# Edits to a minibinder against Streptomyces peptidase M23

The target was peptidase M23 from Streptomyces.

Target sequence: MIKSRLGALALTAASAGILSIVPTQAHAAGGSSGCISNAATPSQAFCFFYNSNLGGSYAGMATRQATLAGHKFSYVGTTNAGIGQNVMNNSASVYNNNSTCVRIYYNSNFAGPSDTVSARSGRNLANTYNNNASSLPC

Starting binder sequence: SELAEKRAEFIAELKELTAELAKTTDPEERKEILKEFKEVLDEATEEFPDDPVFNNVKILLEGGNFDEAEVMVFLNQ

A model of the two together, with the target as the first chain:
């Protein structure tokens, strides 16, 4: 596996010469890395994203939210899409940087259709796409 | 185990490709490295379909935001 593929690619990239690894500065500073790369305290380690595929602006919070009312997308992510808007009923994807799964619910107080996200995993919302109102750890 | 070694080989290969991308600015060279990256990742997800590391990297690739630093965060887990 390693032997055949790495050998071929090494020839094409040997002269790149760029000293800095550039995540674009916007991605490094404002990308989803605040949610995925530095294990946040439990109070910030569950993130809702405005766009699918961990895209757009985001908000970090604890996994238990009896209501999502009052949370706003306060961090620029891959783009500033959705910045300052409500998280509730307005989210497309999540990342769960916790060791337990989380269920996202259609209604407040852990009611209605739900989506489950595994520990240390992201996913696009389906049953709760733009209809996310509460969350509860499994 | 044989599965753990195979997984580690996929991780190492993806890390190497990510490092090559980080050194590469030419758009055509980047496209070729990304093509190889996707091929390795497809094999990894076939072998380990429920592995969160490979699935998280796939989400980033599909979003069109291939940021090498974010990919390395997942690959180092």
């Amino acid at each position: 596996m390693i032997k055949s593929r790495l050998g071929a690619l090494a020839l094409t990239a040997a002269s790149a010469g760029i000293l800095s690894i550039v995540p674009t500065q916007a991605h490094a500073a404002g990308g989803s890395s605040g949610c995925i790369s530095n294990a946040a305290t439990p109070s910030q380690a569950f993130c809702f994203f405005y766009n699918s595929n961990l895209g757009g602006s985001y908000a970090g919070m604890a996994t238990r939210q009896a209501t999502l009312a009052g949370h706003k997308f306060s961090y620029v992510g891959t783009t500033n899409a959705g910045i300052g808007q409500n998280v509730m009923n307005n989210s497309a994807s999540v990342y769960n940087n916790n060791s337990t799964c989380v269920r996202i619910y259609y209604n407040s107080n852990f009611a209605g259709p739900s989506d489950t996200v595994s520990a240390r995993s992201g996913r696009n919302l389906a049953n709760t796409y733009n209809n996310n109102a509460s969350s509860l750890p499994c | 185990s044989e599965l753990a070694e195979k997984r580690a080989e996929f991780i190492a290969e993806l890390k190497e490709l990510t490092a090559e991308l980080a050194k590469t600015t030419d758009p055509e060279e980047r496209k070729e490295i990304l093509k190889e990256f996707k091929e390795v990742l497809d094999e990894a997800t076939e072998e380990f379909p429920d592995d969160p590391v490979f699935n998280n990297v796939k989400i980033l690739l599909e979003g069109g935001n291939f940021d090498e630093a974010e990919v390395m965060v997942f690959l180092n887990q």

All structures and effects on binding described here came from computation, and none was measured experimentally.

## E16->I

Binder E16, in helix 1, only grazed target L6. With isoleucine there, predicted binding was essentially unchanged, and the starting design remained the current lead. I16 was similarly peripheral, brushing target R5, which suggested that neither side chain contributed much.

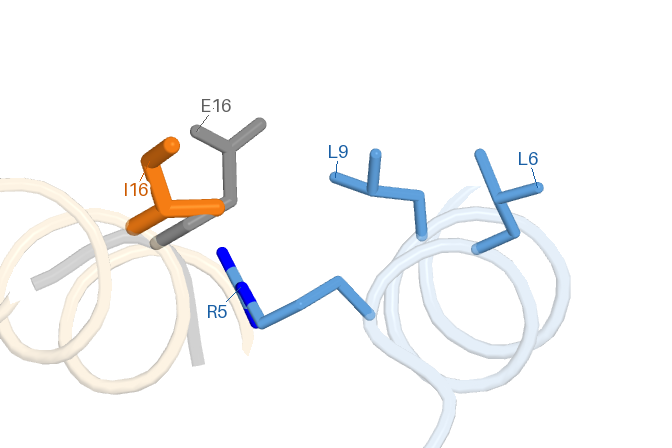
E16->I is shown near R5, L6 and L9, with the old side chain gray, the new one orange and target residues blue. The close-ups each come from a single predicted structure, whose polar contacts are dashed; some don't hold up in repeat predictions, and the text doesn't count them.

## F74->N

Binder F74, in helix 4, rested against target I36 and Y95. The variant was predicted to bind more weakly and was dropped. It could not be placed reliably on the target, but a small polar amide was probably a poor substitute for a ring on this hydrophobic surface.

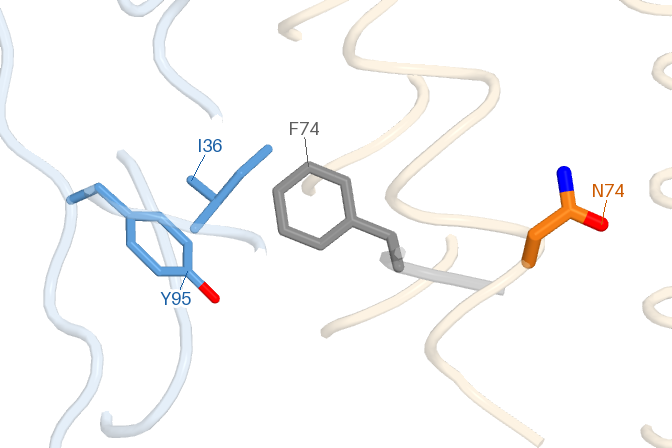
F74->N is overlaid on the earlier pose beside target I36 and Y95.

## E13->I/E16->L/I59->Q

In binder helix 1, E13 lay against target M1 and R5, and E16 grazed target L6. Binder I59, in helix 3, contacted target N53, L54 and G122. The combination came out behind in the prediction and was discarded. No dependable binding geometry emerged, and the loss could not be assigned to any one edit.

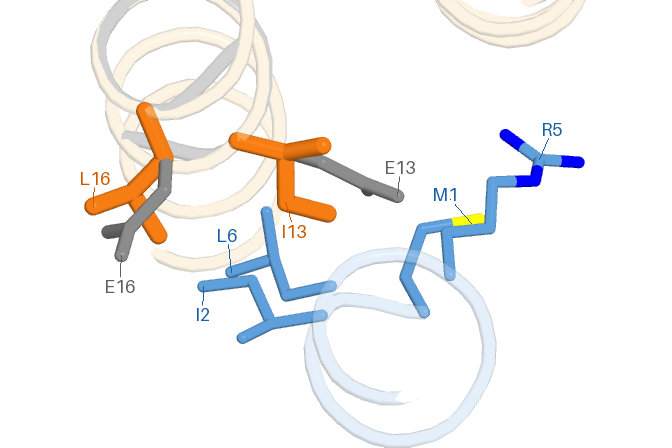
E13->I and E16->L are overlaid on the earlier pose near target M1, I2, R5 and L6.

## I59->M

This edit changed only binder I59, which sat against target N53, L54 and G122. The predicted effect was positive, and the variant became the current lead. In a shifted pose, M59 kept those neighbors and also reached target R123. Methionine is longer and more flexible than isoleucine, which probably let it cover more of this patch while remaining nonpolar.

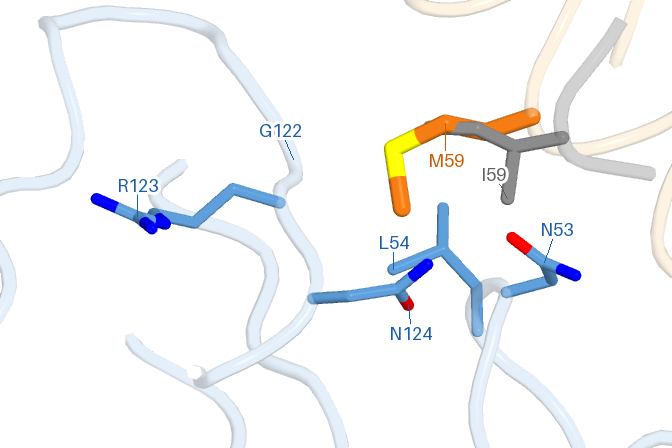
I59->M is shown with target N53, L54, G122, R123 and N124.

## E16->I/L60->K/N65->D

In the current lead, binder E16 contacted target L6, binder L60 in helix 3 met target L54, and binder loop residue N65 lay against target T78. The variant showed a large predicted loss and was not kept. Its placement was uncertain. A charge beside target L54 was one plausible cause, although the edit at binder N65 could also have contributed.

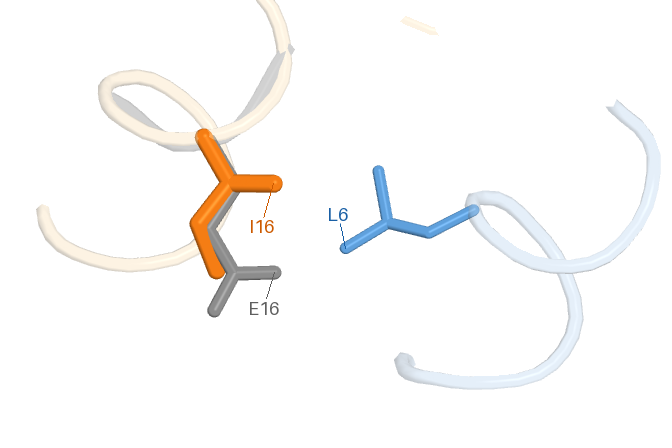
E16->I is overlaid on the earlier pose next to target L6.

## L60->N

Binder L60, the hydrophobic partner of target L54, was next edited alone. This variant fell far behind in the prediction and was dropped. There was no reliable pose to inspect, but the result suggested that position 60 needed a nonpolar side chain, consistent with the preceding variant that placed lysine there.

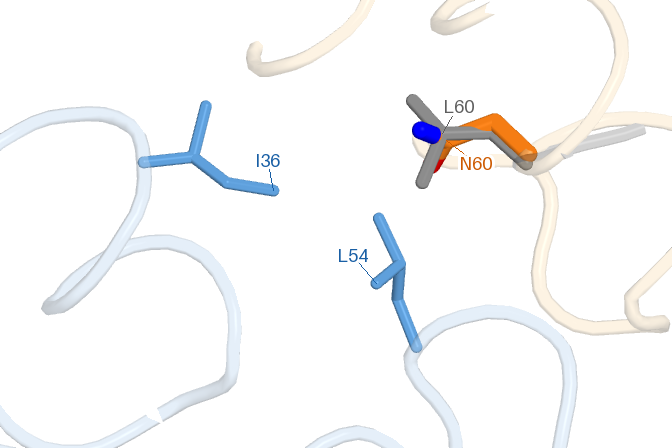
L60->N is overlaid on the earlier pose beside target I36 and L54.

## E70->F

Binder E70, in helix 4, hydrogen-bonded to target S32 and the backbone of S33, and leaned on target I36. Phenylalanine produced a predicted gain and was carried forward. The ring contacted target S32, S33, I36, L54 and Y95, a partly hydrophobic site that probably suited it better than a carboxylate.

As the pose shifted, binder D67 took over hydrogen bonding to target S33, and binder E13 formed a salt bridge with target R5. These additions apparently outweighed losses elsewhere, including the contact between binder F74 and target I36.

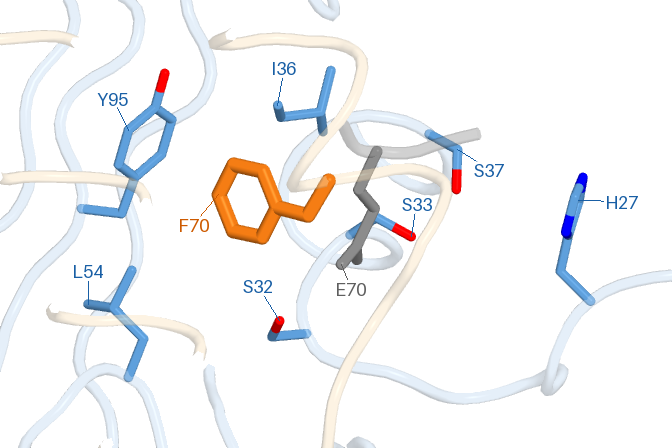
E70->F is shown among target H27, S32, S33, I36, S37, L54 and Y95.

## T25->K/E46->K/Q77->M

Binder T25, in a loop, and E46, in helix 2, had no persistent contact with the target, while the terminal Q77 grazed target R120. The variant was predicted to bind much more weakly and was set aside. None of the new side chains engaged the target steadily. The pose moved, separating binder E39 from target R5 and breaking the hydrogen bonds from binder D67 to target S33, so the effect may have been indirect.

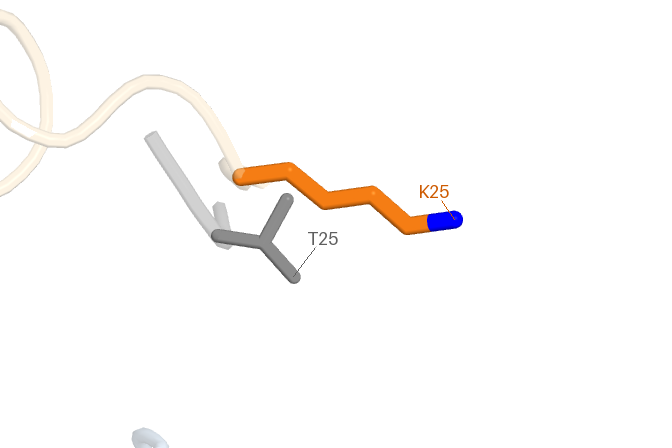
T25->K is shown with the old binder overlaid on the new pose and no target residue near enough to draw.

## F10->Y/E46->K/E62->D

Binder F10, in helix 1, touched target I2. Binder E46 had no lasting partner, and E62 in helix 3 brushed target N53. Together the edits came out ahead in the prediction, and all were retained. The binder adopted a different pose, in which Y10 and K46 made no steady target contact and D62 still only brushed N53. These contacts did not explain the gain.

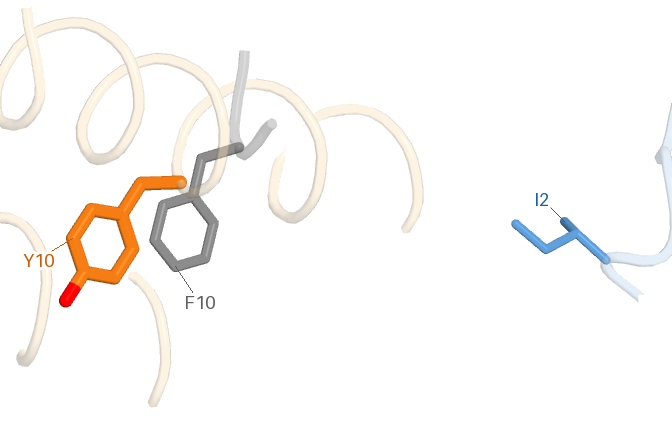
F10->Y is shown beside target I2.

## Q77->M

In the pose of the current lead, binder Q77 hydrogen-bonded to target Y95 and N97. The predicted effect of methionine was strongly negative, so glutamine stayed. M77 found no stable contact, and the binder settled in a different orientation. Losing the amide's hydrogen bonds was the likely reason. This edit may also have hurt the earlier combination containing it, although Q77 had lacked those bonds then.

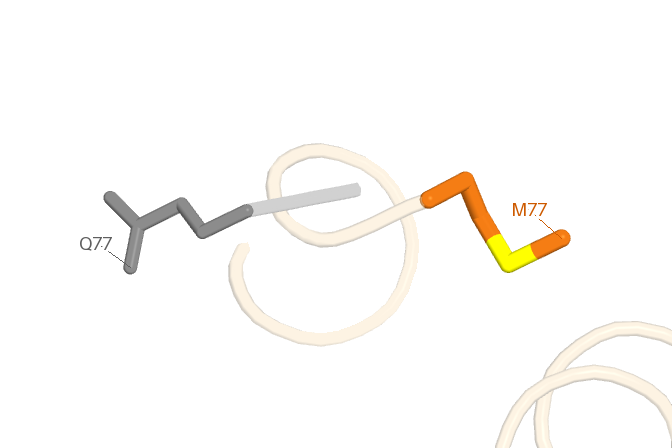
Q77->M is shown with the old binder overlaid on the new pose and no target residue within drawing range.

## T25->K/E29->K/F37->V

Neither binder loop residue T25 nor E29 and F37 in helix 2 touched the target consistently. The variant was predicted to bind more tightly and became the current lead. K25 grazed target A26, while K29 and V37 made no steady contact. In the shifted pose, binder E13 and V40 gained packing against target R5, and binder E16 against target L6. The benefit may have come from better seating on the target's N-terminal segment, but no single edit could be credited.

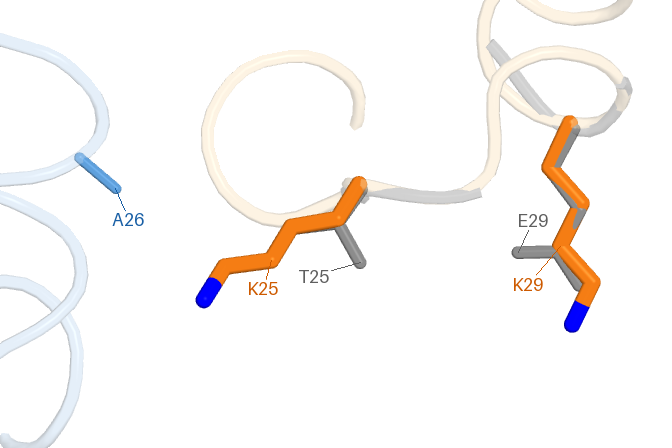
T25->K and E29->K are shown with target A26, with the old binder overlaid on the new pose.

## F70->E

Binder F70 lay against target S32, S33, I36 and Y95 before this edit restored the original glutamate. A large predicted loss followed, and phenylalanine was kept. E70 still touched both serines and hydrogen-bonded to S33, but it no longer reached I36 or Y95. Polar bonds apparently could not compensate for the missing hydrophobic packing.

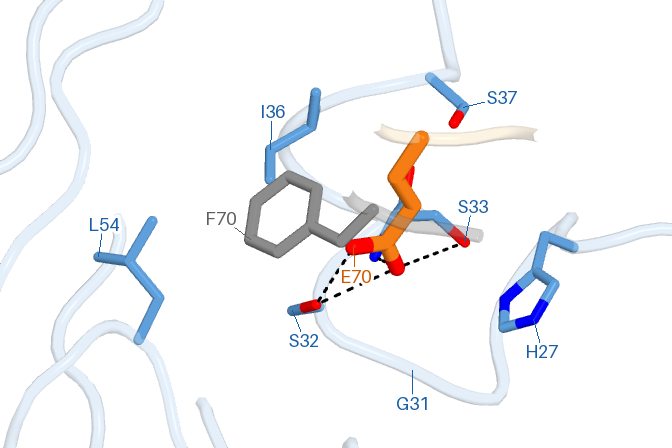
F70->E is shown among target H27, G31, S32, S33, I36, S37 and L54.

## D62->G

Binder D62, in helix 3, made only glancing contact with target N53. The glycine variant came out behind in the prediction and was not adopted. G62 still brushed N53, but binder N65 lost its hydrogen bond to that residue's backbone, and binder F70 parted from target Y95. Glycine may have loosened the helix that positioned the following loop.

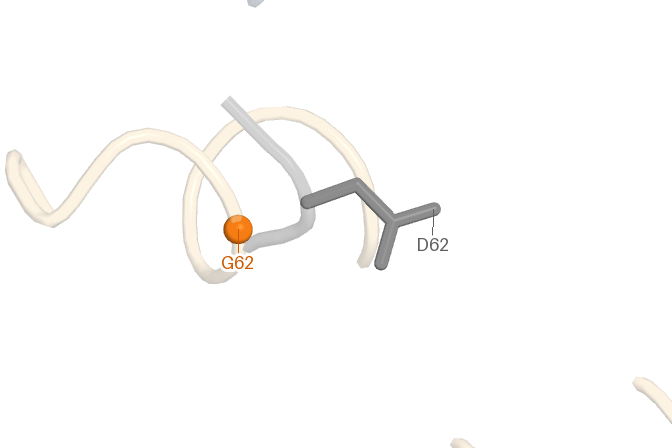
D62->G is shown with no target residue close enough to include.

## E20->V/P52->N/D67->Y

Binder E20, in helix 1, grazed target L9, and binder P52, in helix 3, grazed target R120 and S121. Binder loop residue D67 contacted target G30 and hydrogen-bonded to the backbone of S32. The variant was predicted to bind far more weakly and was discarded.

V20 brushed target L6, N52 hydrogen-bonded to target S121 and the R120 backbone, and Y67 lay against target A26. Binder N65 lost its bonds to target N53 and T78. Disruption of the loop may have outweighed the new bonds, though the edits were not separated.

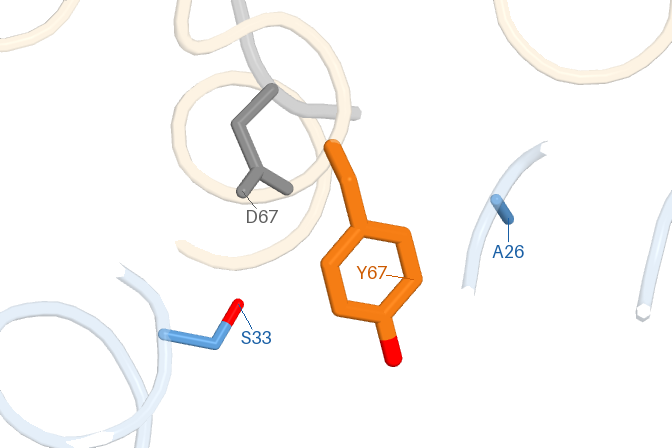
D67->Y is shown near target A26 and S33, with the old binder overlaid on the new pose.

## D67->L

Here only binder D67 changed, the residue that met target G30 and the S32 backbone. Leucine brought a large predicted loss and was not retained. L67 merely skimmed target S33, and binder N65 traded its hydrogen bonds with target N53 and T78 for bonding to S32. A leucine side chain cannot accept a hydrogen bond, which probably left the loop without its anchor.

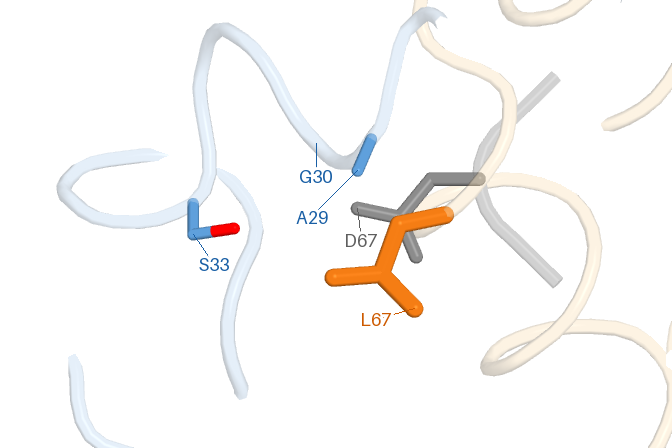
D67->L is shown near target A29, G30 and S33, with the old binder overlaid on the new pose.

## D67->E

This edit preserved the charge of binder D67 but lengthened the side chain facing target G30 and S32. The predicted effect was strongly negative, leaving the current lead in place. E67 only brushed target I21 and V22, and binder N65 changed partners as it had with leucine. Charge alone therefore seemed insufficient, and the site probably required the shorter reach of aspartate.

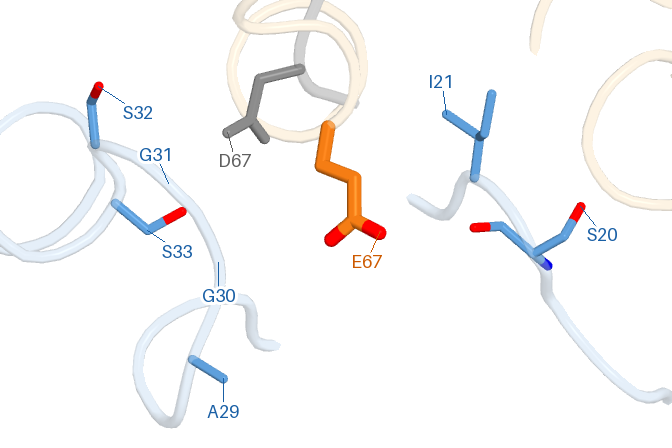
D67->E is shown with target S20, I21 and the stretch from A29 to S33.

## E16->N/E20->D/E43->I

Binder E16 rested on target L6, binder E20 grazed target L9, and binder E43 in helix 2 formed a salt bridge with target R5. The variant came out about level in the prediction and was not carried forward. None of the new residues held a target contact, and binder V40 also left R5. These contacts appeared dispensable, perhaps because other binder glutamates could still pair with the arginine.

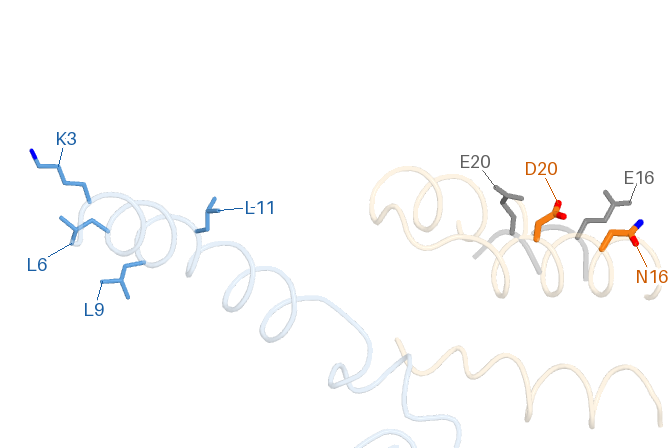
E16->N and E20->D are shown near target K3, L6, L9 and L11.

## E13->Q/D67->G/F74->L

Binder E13 contacted target M1 and formed a salt bridge with target R5. Binder D67 engaged target G30 and S32, and binder F74 lay against target Y95. The combination finished far behind in the prediction and was dropped. Q13 moved to target I2 and L6, G67 had no steady contact, and L74 still met Y95. Removing the aspartate was a likely contributor, given the single edits there, but the other changes could also have mattered.

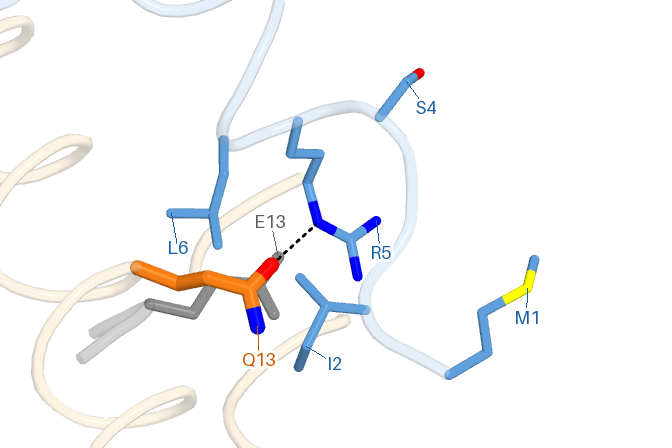
E13->Q is shown with target M1, I2, S4, R5 and L6.

## F10->Y/T25->K/E29->K/F37->V/E46->K/I59->M/E62->D/E70->F

The best design overall carried these edits. It was predicted to bind far more tightly than the starting design, and its interface was modelled with confidence.

Final binder sequence: SELAEKRAEYIAELKELTAELAKTKDPEKRKEILKEVKEVLDEATKEFPDDPVFNNVKMLLDGGNFDEAFVMVFLNQ

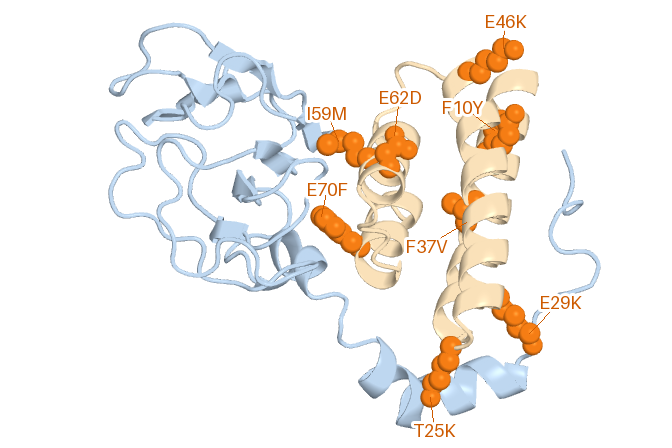
The final complex is shown with the target pale blue, the binder pale orange and side chains that differ from the start as orange spheres.

The predictions favored a hydrophobic center on binder helices 3 and 4. This comprised a flexible methionine at 59 against target N53, L54, G122 and R123, leucine at 60 against target L54, an aromatic ring at 70 against target I36 and Y95, and phenylalanine at 74 beside Y95. Polar replacements at binder positions 60, 70 and 74 each gave a predicted loss.

Around that center, the predictions favored closely fitted polar groups: a short aspartate at binder position 67 for the target S32 backbone, and glutamine at 77 for target Y95 and N97. Binder N56 bonded to the backbone of target R120 and G122, and binder N65 to target N53 and T78, although neither was edited alone. Acidic binder residues E13, E39 and E43 surrounded target R5, with E43 apparently replaceable. The changes to avoid, according to the predictions, were making the hydrophobic center polar, lengthening or removing the carboxylate side chain of binder D67, removing the amide of binder Q77, and placing glycine at binder position 62.